The binder covered a surface of its target, a YigZ family protein from an Oscillospiraceae bacterium, made up of an exposed β-strand, the loop that follows it and a neighbouring helix.

Target sequence: MTEYLIPTKDADAEFIEKRSRFIGHIFHTETEEEALACLKKMREKYWDATHNVYAYIIKDGATRFSDDGEPGGTAGMPVLQVLQREGIFNVTCVVTRYFGGILLGAGGLVRAYAHSAKIALDAAGRSMKRVWTGVYLPCPYSWFERIKLEVAAYGGIIQKSDFGMDVEFELLLPEAQTQPFLDRVFDISAGTIEGMILENEYRAFPVDDLSP

The starting design was a 71-residue minibinder: MRIRTYKLKGGVYVFVAEYEDEDGEIVKFYYIKEPDLPPNEYLAFNTLEEMKKYISENYEGVEDELEEIEE

Predicted complex (target, then binder):
Amino acid sequence: MTEYLIPTKDADAEFIEKRSRFIGHIFHTETEEEALACLKKMREKYWDATHNVYAYIIKDGATRFSDDGEPGGTAGMPVLQVLQREGIFNVTCVVTRYFGGILLGAGGLVRAYAHSAKIALDAAGRSMKRVWTGVYLPCPYSWFERIKLEVAAYGGIIQKSDFGMDVEFELLLPEAQTQPFLDRVFDISAGTIEGMILENEYRAFPVDDLSP
Amino acid sequence: MRIRTYKLKGGVYVFVAEYEDEDGEIVKFYYIKEPDLPPNEYLAFNTLEEMKKYISENYEGVEDELEEIEE
């Protein structure tokens, strides 16, 4: 597939469970070399942590994980599972744990490590790498809010809104949704709103901002 | 949690694991430990076929052993 999710940015998030501190880290890594460099940095920064668990996925490359001394199957694998369920690629997740003196048990560890990955990934955000079609769309001010709703419904992104004699939108639409979107807008406006197709781009844009 | 382990010639360990997630779904994992990887570090694959392909391309004389590995 030419279409896949990546992290929007590097991020971290943390929580405490039964006195253990879990710090989830997400890095956008395009290569295994970048992933390994992130792992090295985290081991150096958190040299005193009880564990530095990791998983990474490189699109069309290696997928690796480590429990880093946690019981087998309780740490690296839950982290990797979170990334895989999200369908996210070019990602490195490190979960740093400071043991707090209270054992969580195997089930508790699985949940804590999965949760650590989830909250860090939510902080990083998700971007869809796909073919985007540019659209220039002038419309009357009275249509501003309706056009925003239609853009969102078709999976589009508003790059720019210029306010002059009318509203001038610069949009990106998924390639397959561009003509359906244009047809929809033309129809609901009784032919008074027409967009102009611009060039295509293969790049990543955040998808978490598509909701109204 | 079920993990089947196979030891191949050349020092490669192969793991086929099944986990029940919090939703009750069975999740399968295919991963290996290569002789050059640091302790507790693993290479993972999406399918059994992809794992076997990687091993056959990178390790000689293990074809019969790979045939014995099942879902």

All structures and outcomes described here were computed predictions, unverified by measurement.

The binder's fourth strand paired with the target strand, with backbone hydrogen bonds from binder Tyr42 and Ala44 to target Phe65 and Thr63, respectively. Binder Tyr19, Phe29 and Tyr31 gathered around Met77 of the target helix, while binder Asp21 and Asp23 formed salt bridges with target Arg85. Each variant was made from the best design so far, the incumbent, and a replacement was carried forward only if it improved on that design.

At first pass, Y42W was predicted to hurt binding severely. Binder Tyr42, in the fourth strand, had both hydrogen-bonded to the backbone of target Phe65 and rested against that residue. With tryptophan, the binder could no longer be placed reliably on the target. The larger ring system may not have fitted while the strands stayed paired.

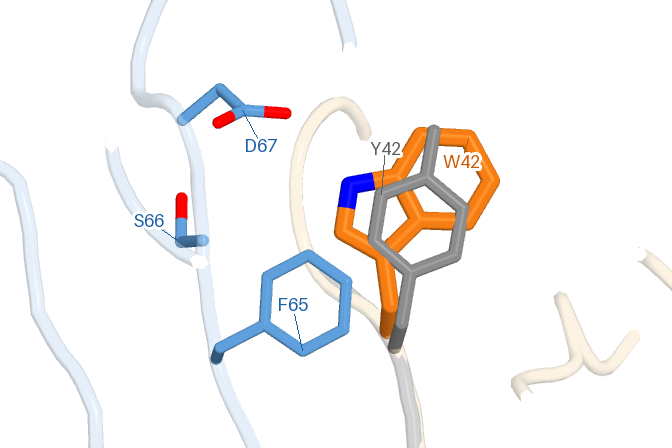
The Y42W site, with the old side chain in gray, the new one in orange, and target Phe65, Ser66 and Asp67 in blue. Dashes in these pictures mark polar contacts in a single prediction; only those that persist from model to model count as bonds in the text.

Next to the incumbent, the E41Q variant was predicted to bind about equally well. Glutamine at this fourth-strand position preserved the hydrogen bond and packing with target Tyr54 but gave up the salt bridge to target Arg43. Elsewhere, binder Glu22 gained a salt bridge to target Lys118. Either the original charge pair mattered little or the new one compensated. The replacement was not kept.

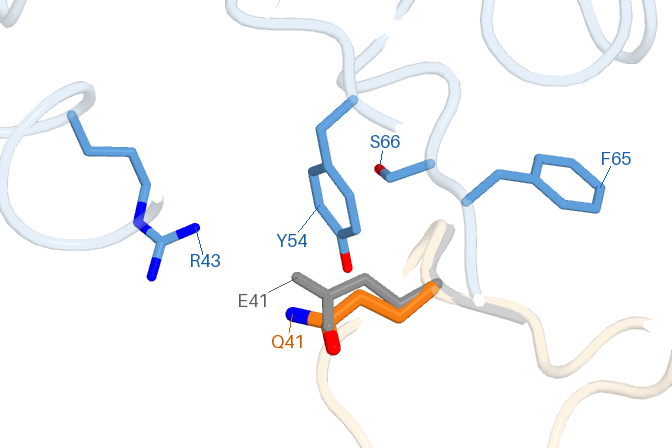
E41Q with target Arg43, Tyr54, Phe65 and Ser66.

After A44G, the binder was expected to hold the target far more loosely than the incumbent did. Binder Ala44 had paired with the backbone of target Thr63 and nestled against Thr63 and Phe65, whereas the variant had no dependable binding geometry. Glycine can make the same backbone bonds, so the likely causes were the missing methyl group and a more flexible fourth strand.

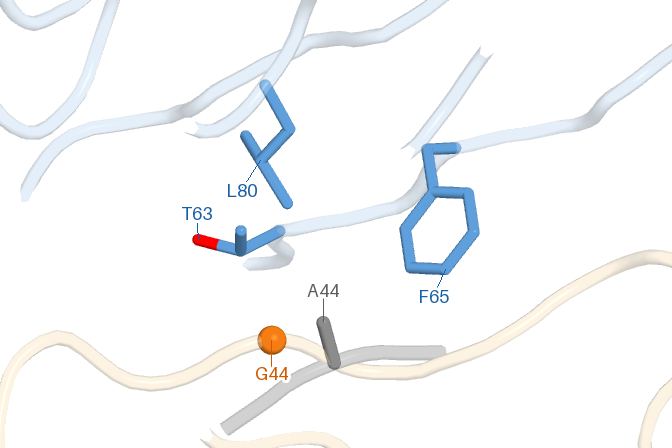
A44G with target Thr63, Phe65 and Leu80.

The modelled complex with the L48A variant was less tight than the incumbent's. Position 48 lay in the binder's first helix, and neither leucine nor alanine made lasting contact with the target. The contacts therefore did not explain the loss, although leucine may have helped support the binder's own fold.

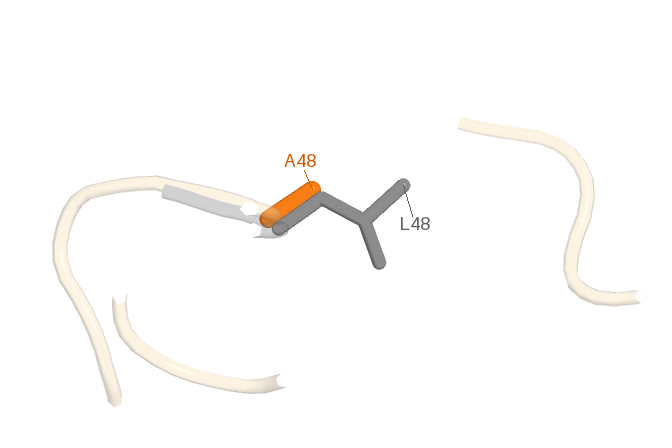
L48A, with no target residue near enough to be drawn.

Making F29T compromised predicted binding. Binder Phe29, on the third strand, had lain against Met77 and Gln81 of the target helix. Threonine still touched Met77 and formed a hydrogen bond to Gln81, but that bond apparently did not make up for the broad nonpolar face of the ring.

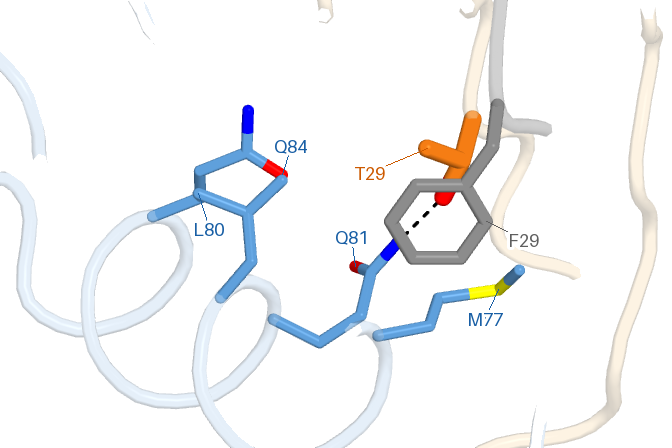
F29T with target Met77, Leu80, Gln81 and Gln84.

The binder carrying Y42G fell far short of the incumbent in computed binding. Removing the ring that had rested on target Phe65 left no convincing arrangement of the complex. Together with the tryptophan result, this suggested that binder position 42 needed a side chain of suitable size and shape, though glycine may also have loosened the strand itself.

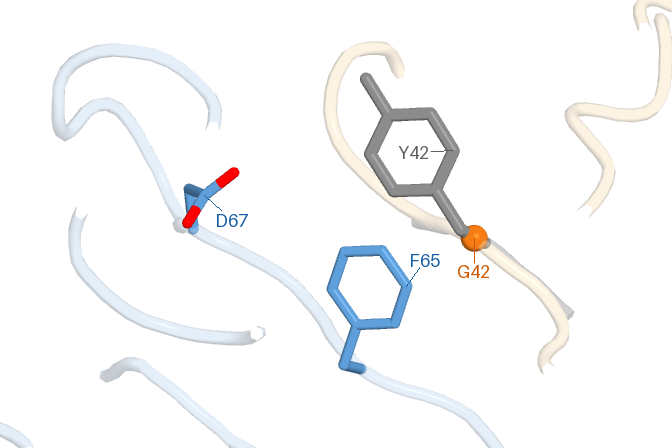
Y42G with target Phe65 and Asp67.

A first look at A44L indicated a large loss of predicted affinity. Where binder Ala44 had fitted against target Thr63 and Phe65, leucine left the binder without a well-defined position. Since glycine had also fared badly, the space between the paired strands probably suited a methyl group and could not take a much bulkier side chain.

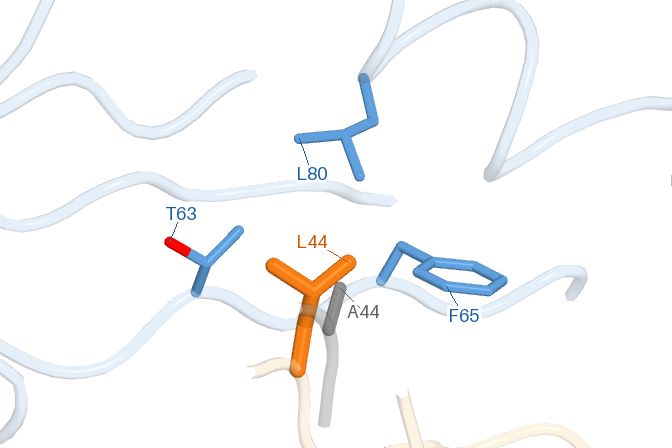
A44L with target Thr63, Phe65 and Leu80.

Compared with the incumbent, the L37E variant was predicted to bind better. Both leucine and glutamate at this binder loop position only grazed target Arg64, but binder Glu34 gained a salt bridge to that arginine. The benefit may thus have been indirect, with a more acidic loop settling more favorably beside the positive charge. This variant became the incumbent.

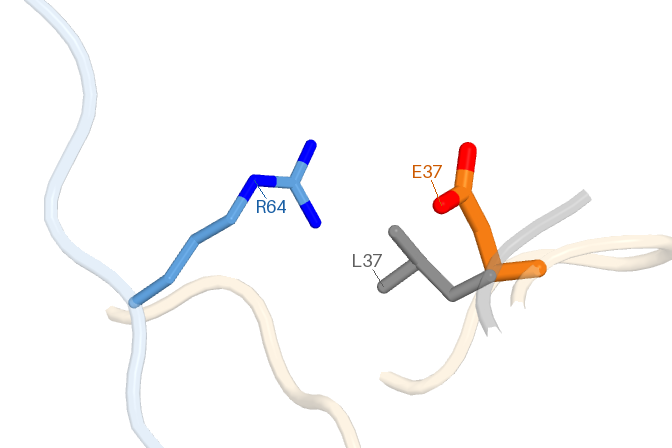
L37E with target Arg64.

After F29T, now made on the L37E background, the modelled grip on the target was looser than the incumbent's. Here binder Phe29 had reached target Leu80 as well as Met77 and Gln81. Threonine again touched Met77 and hydrogen-bonded to Gln81, but it missed Leu80, and the salt bridge from binder Glu34 to target Arg64 disappeared. A loss on both backgrounds supported the idea that this part of the helix preferred a large hydrophobic partner.

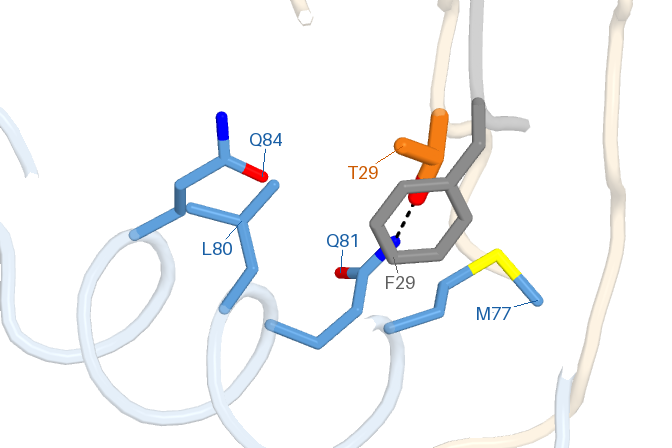
F29T with target Met77, Leu80, Gln81 and Gln84.

The complex with the A17V variant was computed to be much weaker than the incumbent's. Binder Ala17, on the second strand, had sat against target Met77, yet the larger valine hardly reached it. Binder Tyr31 also lost Met77, and binder Tyr19 lost target Pro78 and Val110 while gaining a hydrogen bond to Gln81. The branched side chain probably pushed the surrounding hydrophobic cluster out of place.

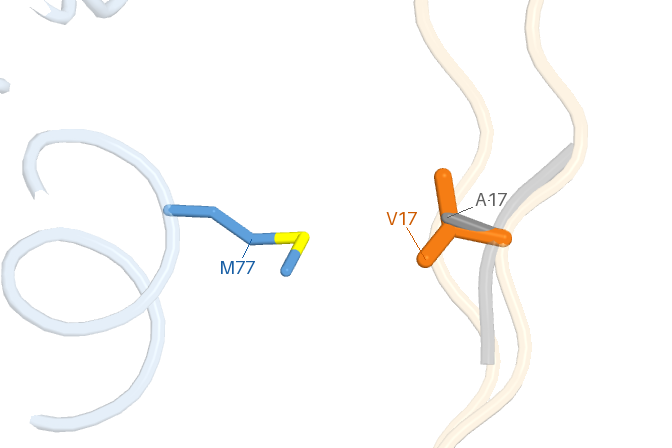
A17V with target Met77.

With Y19D, expected binding was badly compromised. Binder Tyr19, also on the second strand, had covered target Pro78, Gln81 and Val110, whereas aspartate found no stable partner. The contacts of binder Ala17 with target Met77 and of binder Phe29 with target Leu80 were lost too. A short, charged side chain was presumably a poor match for this largely nonpolar patch.

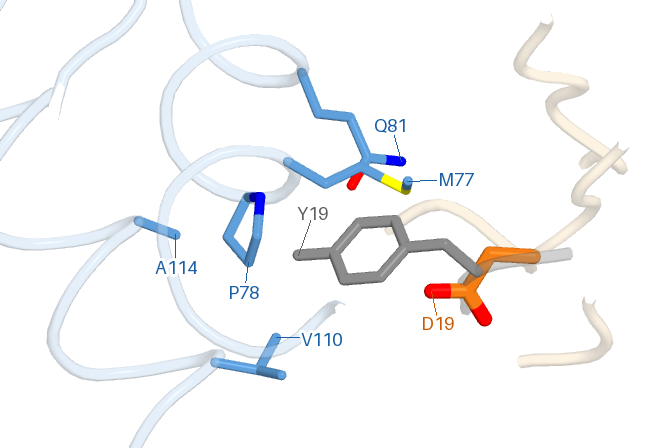
Y19D with target Met77, Pro78, Gln81, Val110 and Ala114.

The binder carrying E34V underperformed the incumbent in predicted binding. Glu34, in a binder loop, had supplied the salt bridge to target Arg64 that appeared with L37E. Valine could not pair with the charge and made no persistent contact in its place, which suggested that an acidic partner for Arg64 was useful.

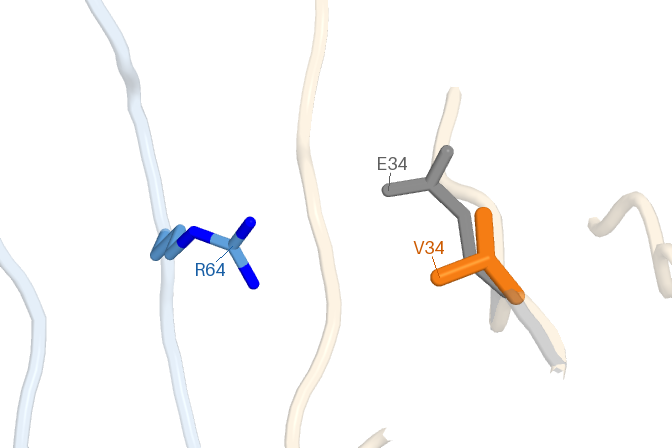
E34V with target Arg64.

On a quick assessment, Y31R was predicted to hurt binding greatly. Binder Tyr31, on the third strand, had spanned target Phe65 and Met77, linking the strand and helix portions of the site. With arginine, no trustworthy placement of the binder emerged. The likely problem was the exchange of an aromatic ring for a flexible, charged side chain between hydrophobic residues.

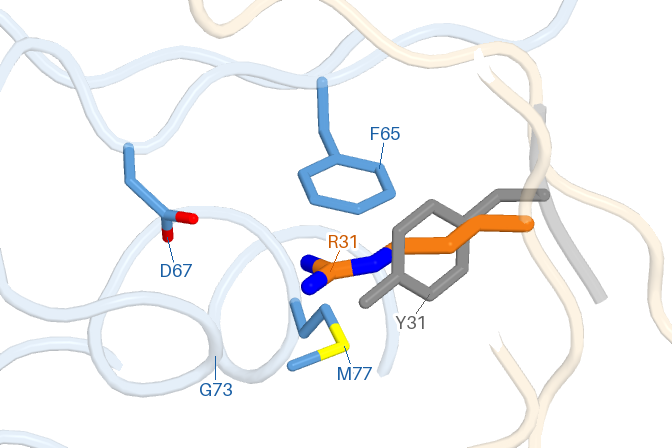
Y31R with target Phe65, Asp67, Gly73 and Met77.

Set beside the incumbent, the N40D variant had better predicted affinity. In the binder loop before the fourth strand, Asn40 had made a backbone hydrogen bond to target Ser66. Aspartate kept it, added a backbone-to-backbone bond with target Asp67 and hydrogen-bonded to the backbone of target Gly69. Binder Tyr19 also gained contact with target Met77. Carboxylates are good acceptors for backbone NH groups, which may have helped extend the pairing into the target loop. The incumbent became L37E + N40D.

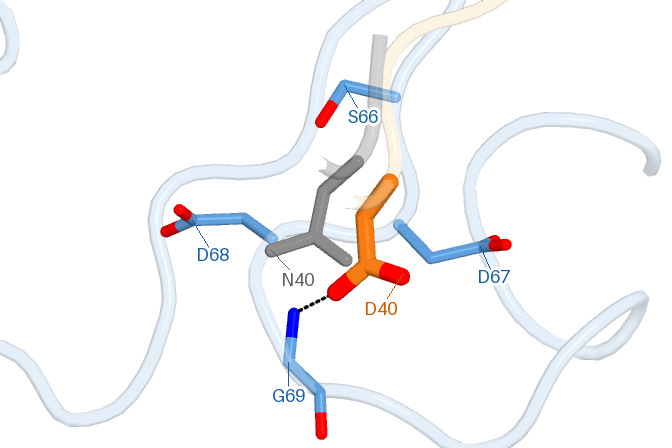
N40D with target Ser66, Asp67, Asp68 and Gly69.

After Y19M, the binder was predicted to hold on more tightly than the incumbent did. Methionine retained the tyrosine's contacts with target Met77, Pro78 and Gln81, though not with Val110. Binder Glu22 came to rest against target Arg85, and binder Asp40 lost its bond to target Ser66. These mixed changes did not clearly explain the gain, but a flexible, nonpolar chain may have fitted the helix better than either a rigid ring or a charged aspartate. The incumbent became L37E + N40D + Y19M.

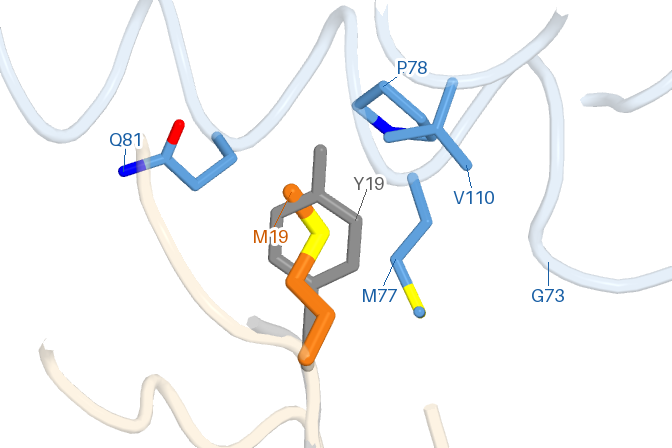
Y19M with target Gly73, Met77, Pro78, Gln81 and Val110.

The modelled complex with the D21N variant was about as tight as the incumbent's. Binder Asp21, on the second strand, had formed a salt bridge with target Arg85, while asparagine only brushed Gln81 and Arg85. Binder Glu22 also lost its packing and salt bridge with Arg85. These charge pairs seemed to contribute little, perhaps because water competed for them or binder Asp23 sufficed. The replacement was not kept.

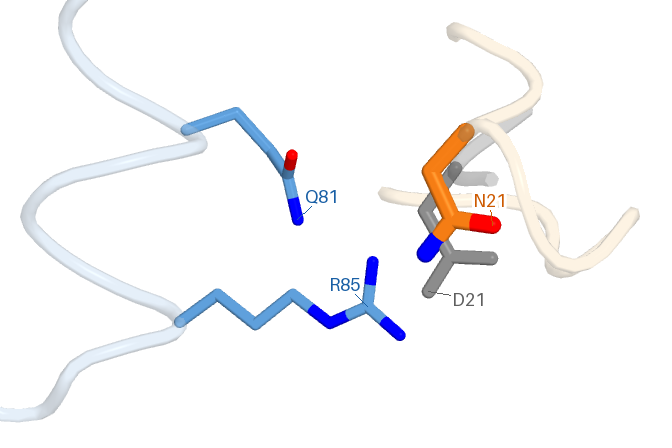
D21N with target Gln81 and Arg85.

Introducing Y30R severely compromised computed binding. Binder Tyr30, on the third strand, had made no sustained contact with the target, yet the arginine variant could not be positioned with any certainty. Direct contacts did not account for this. The tyrosine may have stabilized the sheet that presented its neighbours, Phe29 and Tyr31.

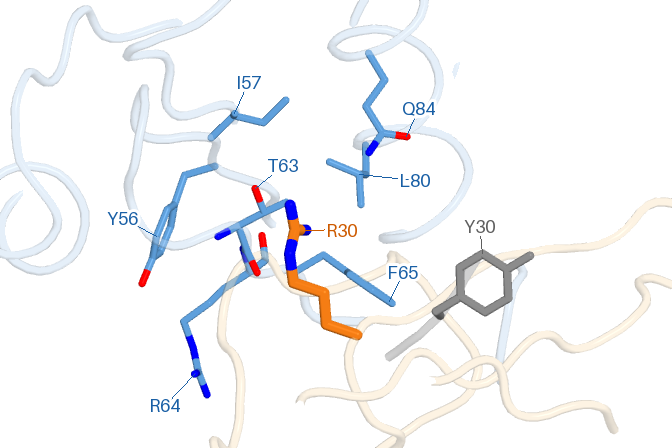
Y30R laid onto the earlier design's pose, with target Tyr56, Ile57, Thr63, Arg64, Phe65, Leu80 and Gln84.

The best design overall was Y19M + L37E + N40D, which was predicted to bind far better than the starting design and had a confidently modelled interface. In that complex, binder Glu37 rather than Glu34 made the salt bridge to target Arg64.

Final sequence: MRIRTYKLKGGVYVFVAEMEDEDGEIVKFYYIKEPDEPPDEYLAFNTLEEMKKYISENYEGVEDELEEIEE

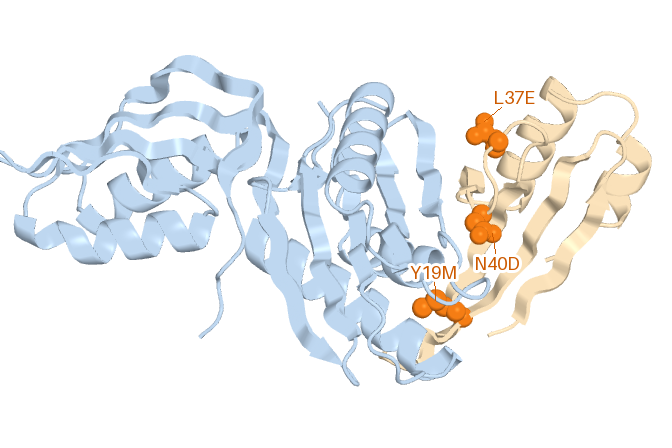
The whole final complex, with the target in pale blue, the binder in pale orange and the side chains that differ from the start as orange spheres.

Taken together, the predictions favored a binder that paired a strand with target Thr63 and Phe65 and covered the helix around target Met77 with hydrophobic side chains. On the binder's pairing strand, they favored tyrosine at 42 and a small alanine at 44. Facing the helix, they favored alanine at binder position 17, a flexible, nonpolar methionine at 19 and aromatic rings at 29 and 31. In the binder's loops, they preferred aspartate at 40, beside the target backbone at Asp67 and Gly69, and glutamates at 34 and 37, near target Arg64. The charges at binder positions 21 and 41 could each be removed with little predicted effect.

The changes to avoid, by these predictions, were glycine or extra bulk at binder positions 42 and 44, a branched side chain at 17, charge at 19 or 31, and a small polar residue at 29. They also favored keeping binder Tyr30 and Leu48, even though neither was in steady contact with the target.